# Mutating a minibinder against a Thermocladium thioredoxin-like protein

The target was a thioredoxin-like fold domain-containing protein from Thermocladium.

Target sequence: MSDRWVVTNIRDFMEKATRCGMVFKAVGNPKGSIIIFYDMYCPGCALMETDLGDYFKELRNKGIDIIYVDFPVHKVDMLHAKARVIYKRNPDDFLKLIDSVYGDMINKGNLVKDFDVNDAEAKLELENVKNCKLAAQSIGVKGTPTVVIAKYGRETATAVFGYLGPQEIMDLVTRELF

Starting binder: RFRFRLGLDDDGRLRFDFRGPDEEDARELLRANRRARRSAEDGDDDDDAYRAFLRLFRRVVRRARRR

Predicted complex (target, then binder):
Amino acid sequence: MSDRWVVTNIRDFMEKATRCGMVFKAVGNPKGSIIIFYDMYCPGCALMETDLGDYFKELRNKGIDIIYVDFPVHKVDMLHAKARVIYKRNPDDFLKLIDSVYGDMINKGNLVKDFDVNDAEAKLELENVKNCKLAAQSIGVKGTPTVVIAKYGRETATAVFGYLGPQEIMDLVTRELF
Amino acid sequence: RFRFRLGLDDDGRLRFDFRGPDEEDARELLRANRRARRSAEDGDDDDDAYRAFLRLFRRVVRRARRR
């Protein structure tokens, strides 16, 4: 249980995460969120998205916001910045991007080297990548993947560091949000 | 079933729950991760060490899931 904890000041974090994160809004009235702290090269993140990406997309139809928060632990800040530009242009293109990047990592052993985004435009996003990581650290995020499951209206949320397979995440989602 | 908790800390160090049956796989992954981190700190741009780590990671995961 050392990799699972209770976040006790979730309101401040949610304000920061919504401002800095890439938000994929629920259909209808939202009742909670799943916040995913990710690094573009993290193999645990890649495995989690390969296993659960479609599950997360389906949860949006059940009133759950999905939020991706930058937490680079490799030298991938510019990749994250370019991904944010892609998100701002069309959020669904970010989802396609991350599915492809992580799918290639898991299925082909490939590492993305760049995205088709002008460097100067992406450099404007580097401060946002930094701010996301700082916000994550302020609530105790120590690495990737970290998943926070928050029901709106509560003062606390459940966080889990590291990926143990899809069942742990799905069980926590059911317990906390359903 | 899958008994490895797969995470990277702030420094990119691989974190495990070592109570799984494949302790040798865990040790190999930790060594490969350390080599990849050293290579990155030394400014090596070819990613060879990280690709080797990733190949081992994929193999270990595939093995764990077939059990």

Binding was never measured, and every structure and outcome described here was a computed prediction.

## R3A/G7A/L30A

R3A/G7A/L30A lowered predicted affinity, so the starting design remained the incumbent, the best design so far. On the binder's first strand, Ala3 gave up a faint contact with target Leu164, while Ala7 met target Phe161, which binder Arg15 left. Position 30, in the first helix, stayed outside the interface. No single mutation could be blamed.

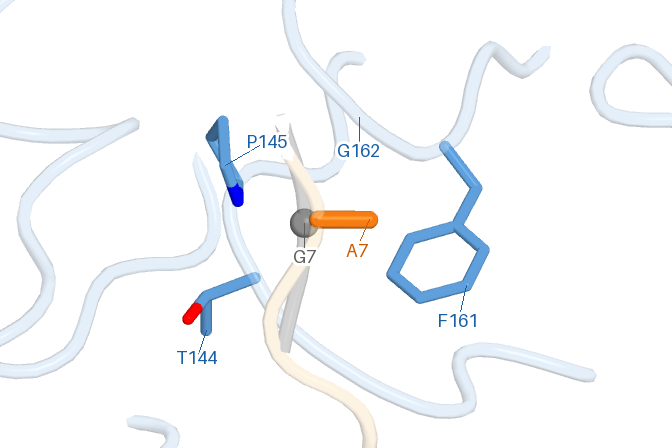
G7A is shown near target Thr144, Pro145, Phe161 and Gly162, with the old residue gray, the new one orange and the target blue. Here and below, any dashes link polar atoms that lie close in one sampled model; the discussion ignores those that don't recur across predictions.

## R3T/L8R/R15K

The R3T/L8R/R15K variant was predicted to bind less tightly than the incumbent. Binder Leu8 had rested against target Cys42 and Val73 and made a backbone hydrogen bond with Thr144. In a shifted pose, Arg8 engaged only Val73. Thr3 met target Leu164, but Lys15, on the second strand, lost the arginine's contact with target Phe161 and its salt bridge to Asp3. The losses on either strand may have mattered.

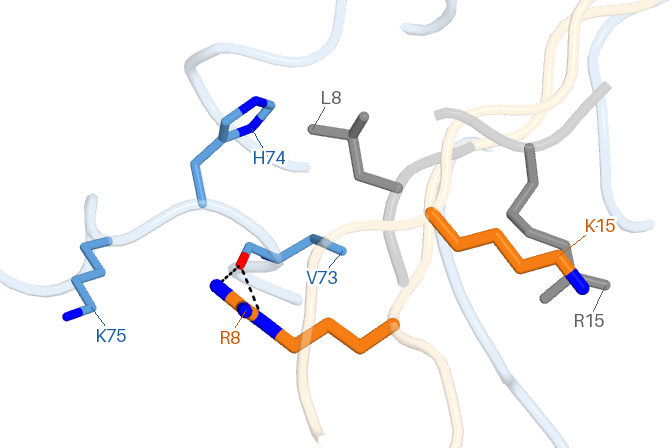
L8R and R15K are shown with target Val73, His74 and Lys75, the old binder overlaid on the new pose.

## F57L

With F57L, the modelled grip on the target loosened. Both side chains reached from the binder's second helix to target Pro43, so the aromatic ring may simply have covered the proline better. Elsewhere, binder Leu6 and Leu8 gained contacts around Pro43, but Leu8 left target Val73 and Arg65 left target Leu47.

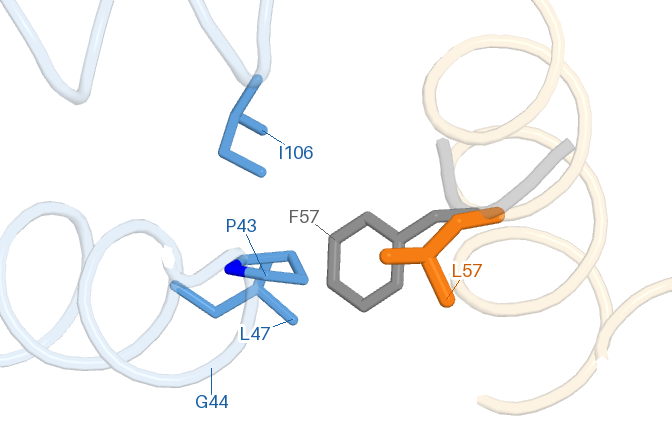
F57L is shown with target Pro43, Gly44, Leu47 and Ile106.

## L8F/Y50L/L54I

Under L8F/Y50L/L54I, computed affinity went down. Phe8 exchanged target Val73 for Pro43, which Ile54 in the second helix also reached. Leu50 kept the tyrosine's neighbors but, having no hydroxyl, lost its hydrogen bond to the backbone of target Tyr41. The salt bridge from binder Asp47 to target Lys113 also disappeared. These polar losses were plausible causes, though neither was isolated.

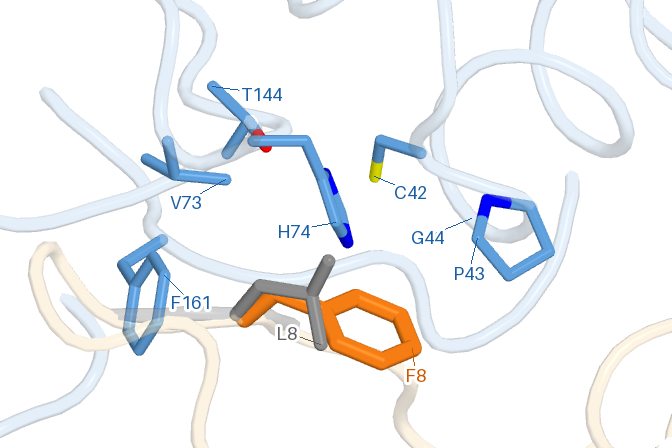
L8F is shown with target residues including Cys42, Pro43, Val73 and Thr144.

## R51A

Once the binder took on R51A, its engagement with the target was expected to be impaired. Arg51, in the second helix, had lain against target Leu111, whereas alanine made no lasting contact. An arginine offers a stretch of hydrocarbon as well as a charge, and losing that reach probably explained the result.

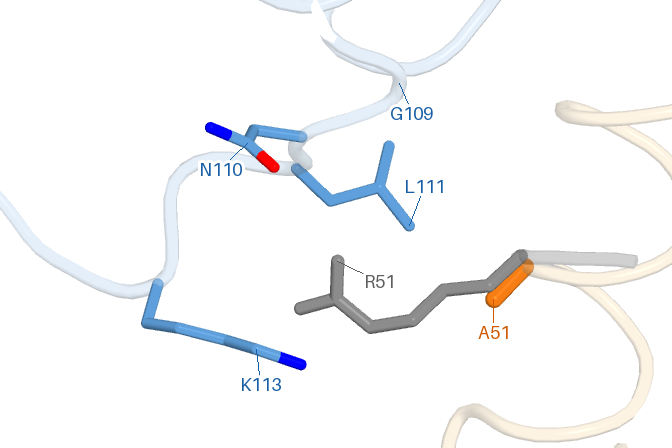
R51A is shown with target Gly109, Asn110, Leu111 and Lys113.

## L6M/N33A/R58F

The prediction for L6M/N33A/R58F was enhanced binding, and this variant became the incumbent. In the second helix, Arg58 had hydrogen-bonded to the backbone of target Ile106 and Asn107. Phe58 instead covered a hydrophobic patch formed by Pro43, Leu47, Met105 and Ile106.

The pose also moved, shifting the first strand's pairing by two residues. Leu6 had paired with the backbone of target Tyr163, but Met6 took over Leu8's bond to target Thr144 and settled among Asp39, Cys42, Val73 and His74. Ala33, in the first helix, made no steady contact. Better nonpolar burial was a likely benefit, but the credit belonged to the set.

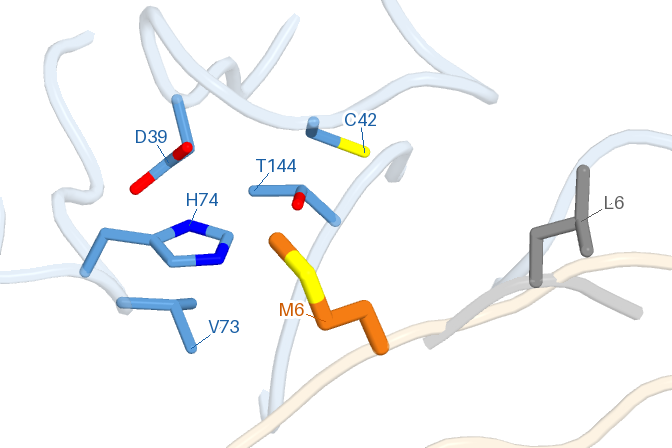
L6M is shown with target Asp39, Cys42, Val73, His74 and Thr144, the old binder overlaid on the new pose.

## M6L/F58R

M6L/F58R, which restored two starting residues, lowered predicted affinity. Leu6 kept the new pairing with target Thr144 but lost Asp39, and Arg58 returned to its backbone partners, leaving target Pro43, Leu47 and Met105. The shifted strand therefore did not require methionine. Because Ala33 was present in both designs, the incumbent's advantage lay with Met6, Phe58 or both.

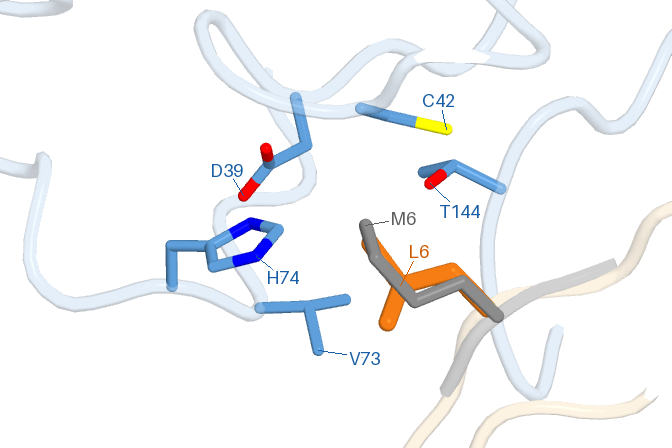
M6L is shown with target Asp39, Cys42, Val73, His74 and Thr144.

## F4E

The F4E variant bound less tightly than the incumbent in the prediction. Phe4, on the first strand, had covered target Pro43 and Gly44 while pairing with the backbone of Tyr163. Glu4 only grazed Tyr163 and Leu164, and binder Met6 lost target Asp39 and Val73. A carboxylate is costly to bury, which may have drawn the strand away from this nonpolar site.

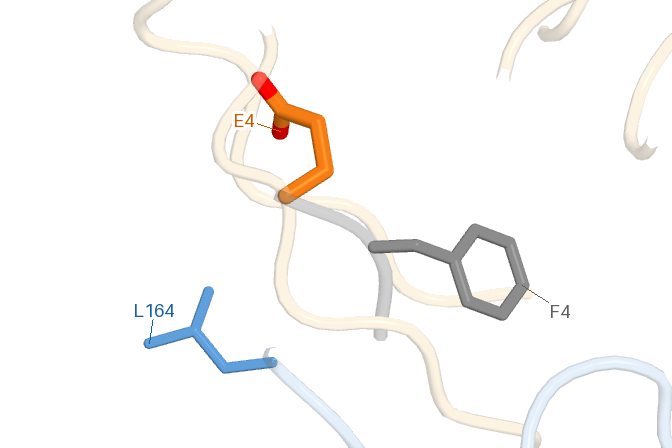
F4E is shown with target Leu164, the old binder overlaid on the new pose.

## R1K

With R1K, the predicted grip neither tightened nor loosened appreciably, and Arg1 was retained. At the binder's N-terminus, lysine leaned on target Leu164, which arginine had only brushed. The charge was conserved, and the added contact apparently counted for little.

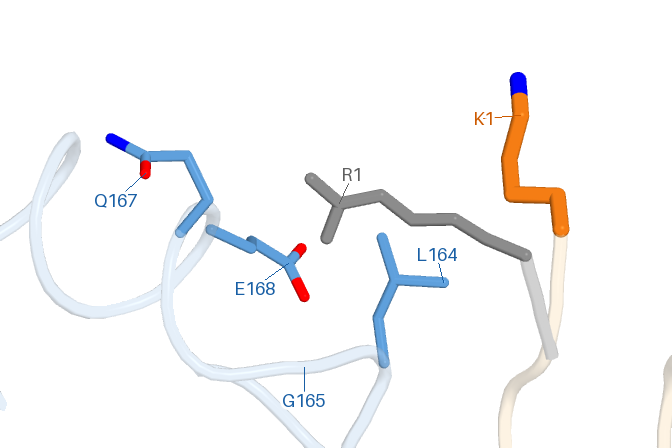
R1K is shown with target Leu164, Gly165, Gln167 and Glu168.

## G7Y/A40Y

Under G7Y/A40Y, modelled affinity went up, and both mutations were carried forward. Neither small residue had made much contact in the incumbent. Tyr7 now reached from the first strand to target Met1 and Phe161. Tyr40, in the first helix, lay against target His74 and Lys75, with its backbone hydrogen-bonded to Lys75. Both rings plausibly helped by covering unused surface, though their shares were not separated.

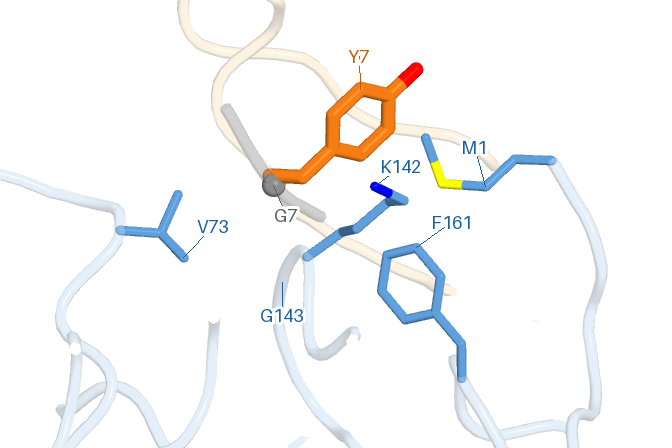
G7Y is shown with target Met1, Val73, Lys142, Gly143 and Phe161.

## F4L/Y40E/F53W

When the binder took on F4L/Y40E/F53W, its predicted engagement was severely impaired. Leu4 preserved the strand pairing but lost target Cys42, and Glu40 abandoned target His74 and Lys75, despite a charge complementary to the lysine. Binder Tyr50 also stopped packing against target Tyr41. Trp53, in the second helix, made firmer contact with target Pro43. Removing two interface rings was a likely cause, although the bulky tryptophan could have contributed.

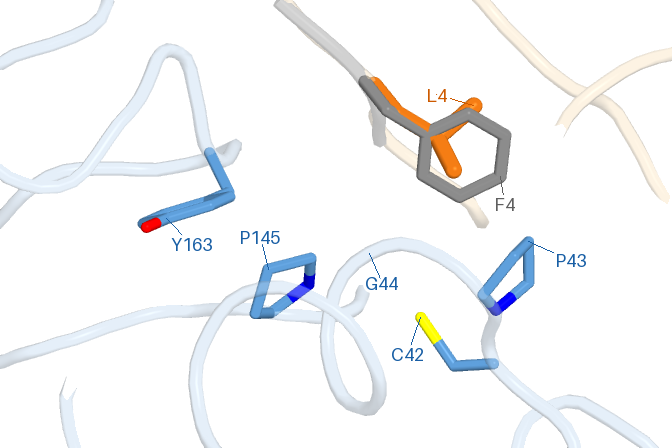
F4L is shown with target Cys42, Pro43, Gly44, Pro145 and Tyr163.

## R3L

For R3L, the prediction was enhanced binding, making it the new incumbent. Arg3 had formed salt bridges with target Asp3 and Glu168 and a hydrogen bond to the Phe161 backbone. Leu3 kept only the contacts with target Gly162 and Leu164, but neighboring binder Phe2 settled onto target Leu47, Tyr163 and Leu164. Exposed salt bridges compete with water, so this nonpolar arrangement may have been worth more than the ones it replaced.

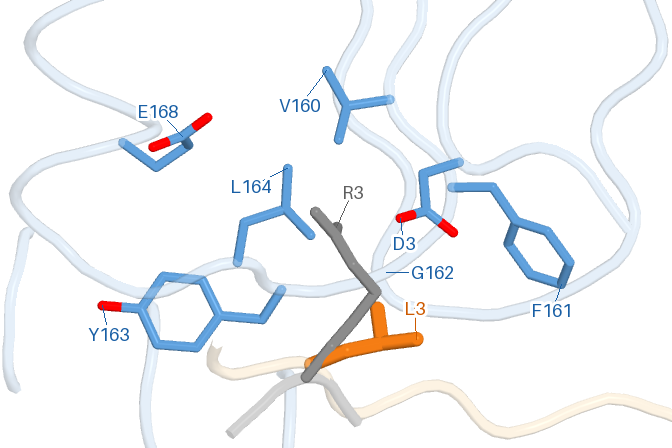
R3L is shown with target residues including Asp3, Phe161, Gly162, Leu164 and Glu168.

## L8N/R51E

L8N/R51E left predicted affinity essentially unchanged and was not adopted. Asn8 stayed against target Val73 and added a hydrogen bond to its backbone. Glu51 kept target Leu111, bonded to its backbone, and formed a salt bridge with target Lys113, where arginine had placed a like charge. These attractive-looking polar contacts brought no net gain.

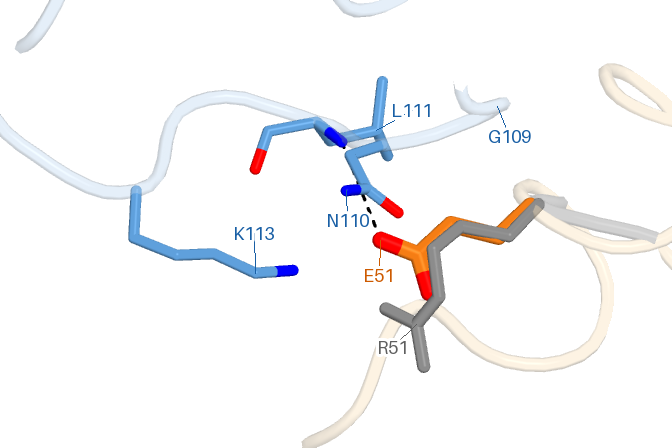
R51E is shown with target Gly109, Asn110, Leu111 and Lys113.

## R51E

The variant with R51E alone was computed to bind about as tightly as the incumbent, so Arg51 stayed. Glu51 again touched target Leu111 and paired with Lys113. Set beside the earlier alanine result, this suggested that reaching Leu111 mattered more than the sign of the charge.

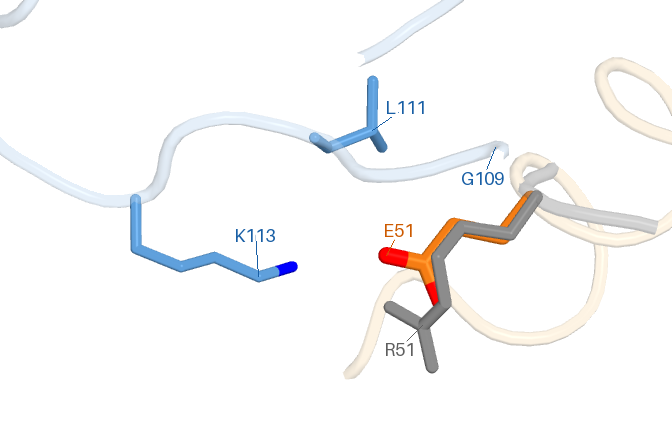
R51E is shown with target Gly109, Leu111 and Lys113.

## L3F/L8N/L56V

The modelled grip of L3F/L8N/L56V was neither clearly tighter nor looser, and the incumbent stood. Phe3 added target Ser2 and Tyr163, while binder Phe2 lost target Leu47, Tyr163 and Leu164, so the gain and loss may have cancelled. Asn8 traded packing on target Val73 for a hydrogen bond to its backbone. Position 56, in the second helix, remained out of contact.

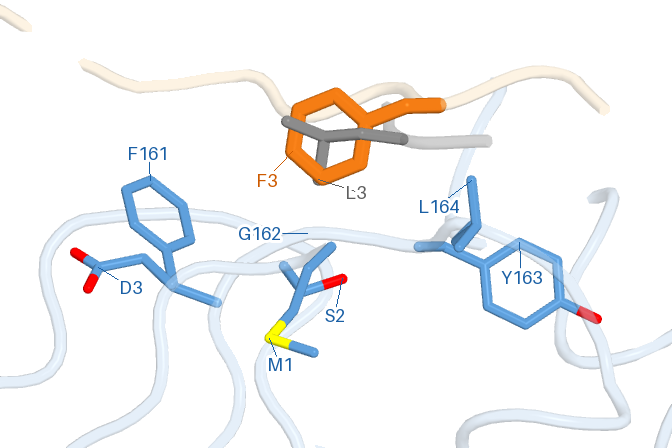
L3F is shown with target residues including Ser2, Gly162, Tyr163 and Leu164.

## R5S

Under R5S, predicted affinity went down. From the first strand, Arg5 had made a salt bridge with target Asp3 and hydrogen bonds to the backbones of Met1 and Phe161. Serine retained only a packing contact with Phe161, and binder Phe2 again lost its partners. Unlike the arginine at position 3, this one appeared to hold a useful network, which a short side chain could not span.

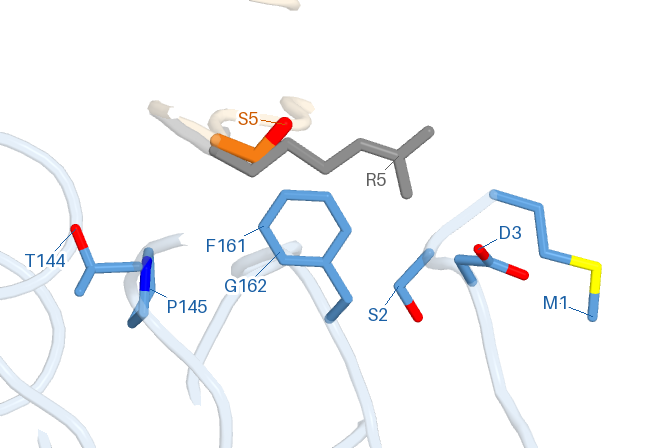
R5S is shown with target residues including Met1, Asp3, Phe161 and Gly162.

## M6R/F58R

With M6R/F58R, engagement was expected to be greatly impaired. Arg6 gained a salt bridge with target Asp39 but brought its charge beside Tyr41, Cys42 and Val73. Arg58 gave up most of the hydrophobic patch, and binder Tyr40 and Arg62 lost hydrogen bonds to the target. The drop exceeded that for M6L/F58R, hinting at a cost for burying charge at position 6, although the two variants came from different incumbents.

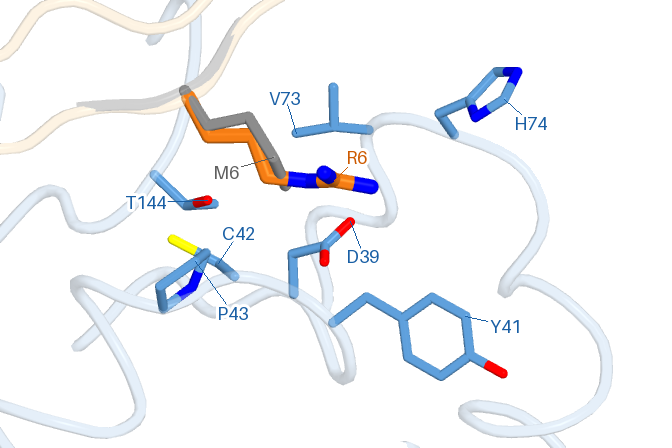
M6R is shown with target residues including Asp39, Tyr41, Cys42 and Val73.

## L3I/L14M

The predicted effect of L3I/L14M was reduced binding. Met14, on the second strand, made fuller contact with target Val73 and His74. However, Ile3 lost target Gly162, binder Phe2 left target Leu47 and Tyr163, and binder Arg5 lost its hydrogen bond to target Phe161. Isoleucine branches close to the backbone and may have disturbed its neighbors, but Met14 could not be excluded as a cause.

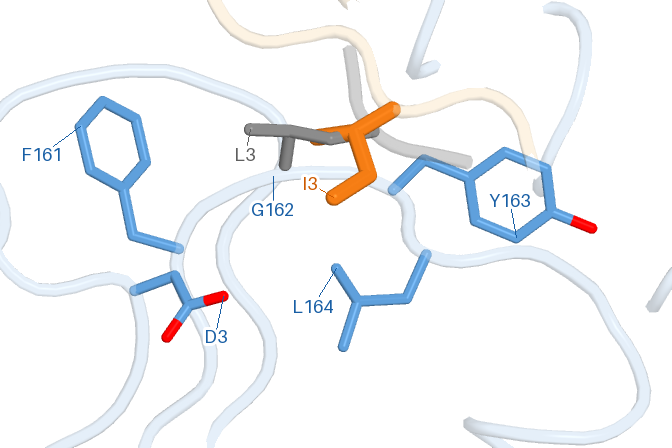
L3I is shown with target Asp3, Phe161, Gly162, Tyr163 and Leu164.

## The resulting design and the target's preferences

The best design was the one reached with R3L. It carried R3L/L6M/G7Y/N33A/A40Y/R58F and was predicted to bind far better than the starting binder, with a confidently modelled interface.

Final binder: RFLFRMYLDDDGRLRFDFRGPDEEDARELLRAARRARRSYEDGDDDDDAYRAFLRLFFRVVRRARRR

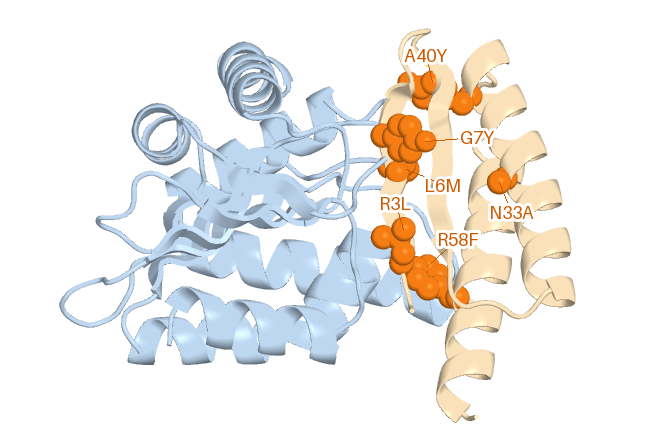
The final complex is shown with the target pale blue, the binder pale orange and the side chains that differ from the start as orange spheres.

The predictions favored a first strand paired with the target backbone, binder position 4 with Tyr163 and position 6 with Thr144. Along it, the clearest preferences were for leucine at 3, phenylalanine at 4 over target Pro43 and Gly44, and arginine at 5 toward target Asp3. Methionine at 6 with phenylalanine at 58 was supported as a pair, as were the tyrosines at 7 and 40.

On the second helix, the favored design covered the target's hydrophobic Pro43, Leu47, Met105 and Ile106 with Leu54, Phe57 and Phe58. It also kept Tyr50 bonded to target Tyr41, although positions 50 and 54 were never tested alone. Position 51 accepted either charge, provided the side chain reached target Leu111.

The predictions argued against shrinking binder positions 5, 51 and 57 and against an acid at 4. Less directly, they disfavored charge at 6, 40 and 58. Extra salt bridges brought no dependable gain, and the favored binder combined strand pairing and the polar network of Arg5 with broad nonpolar coverage.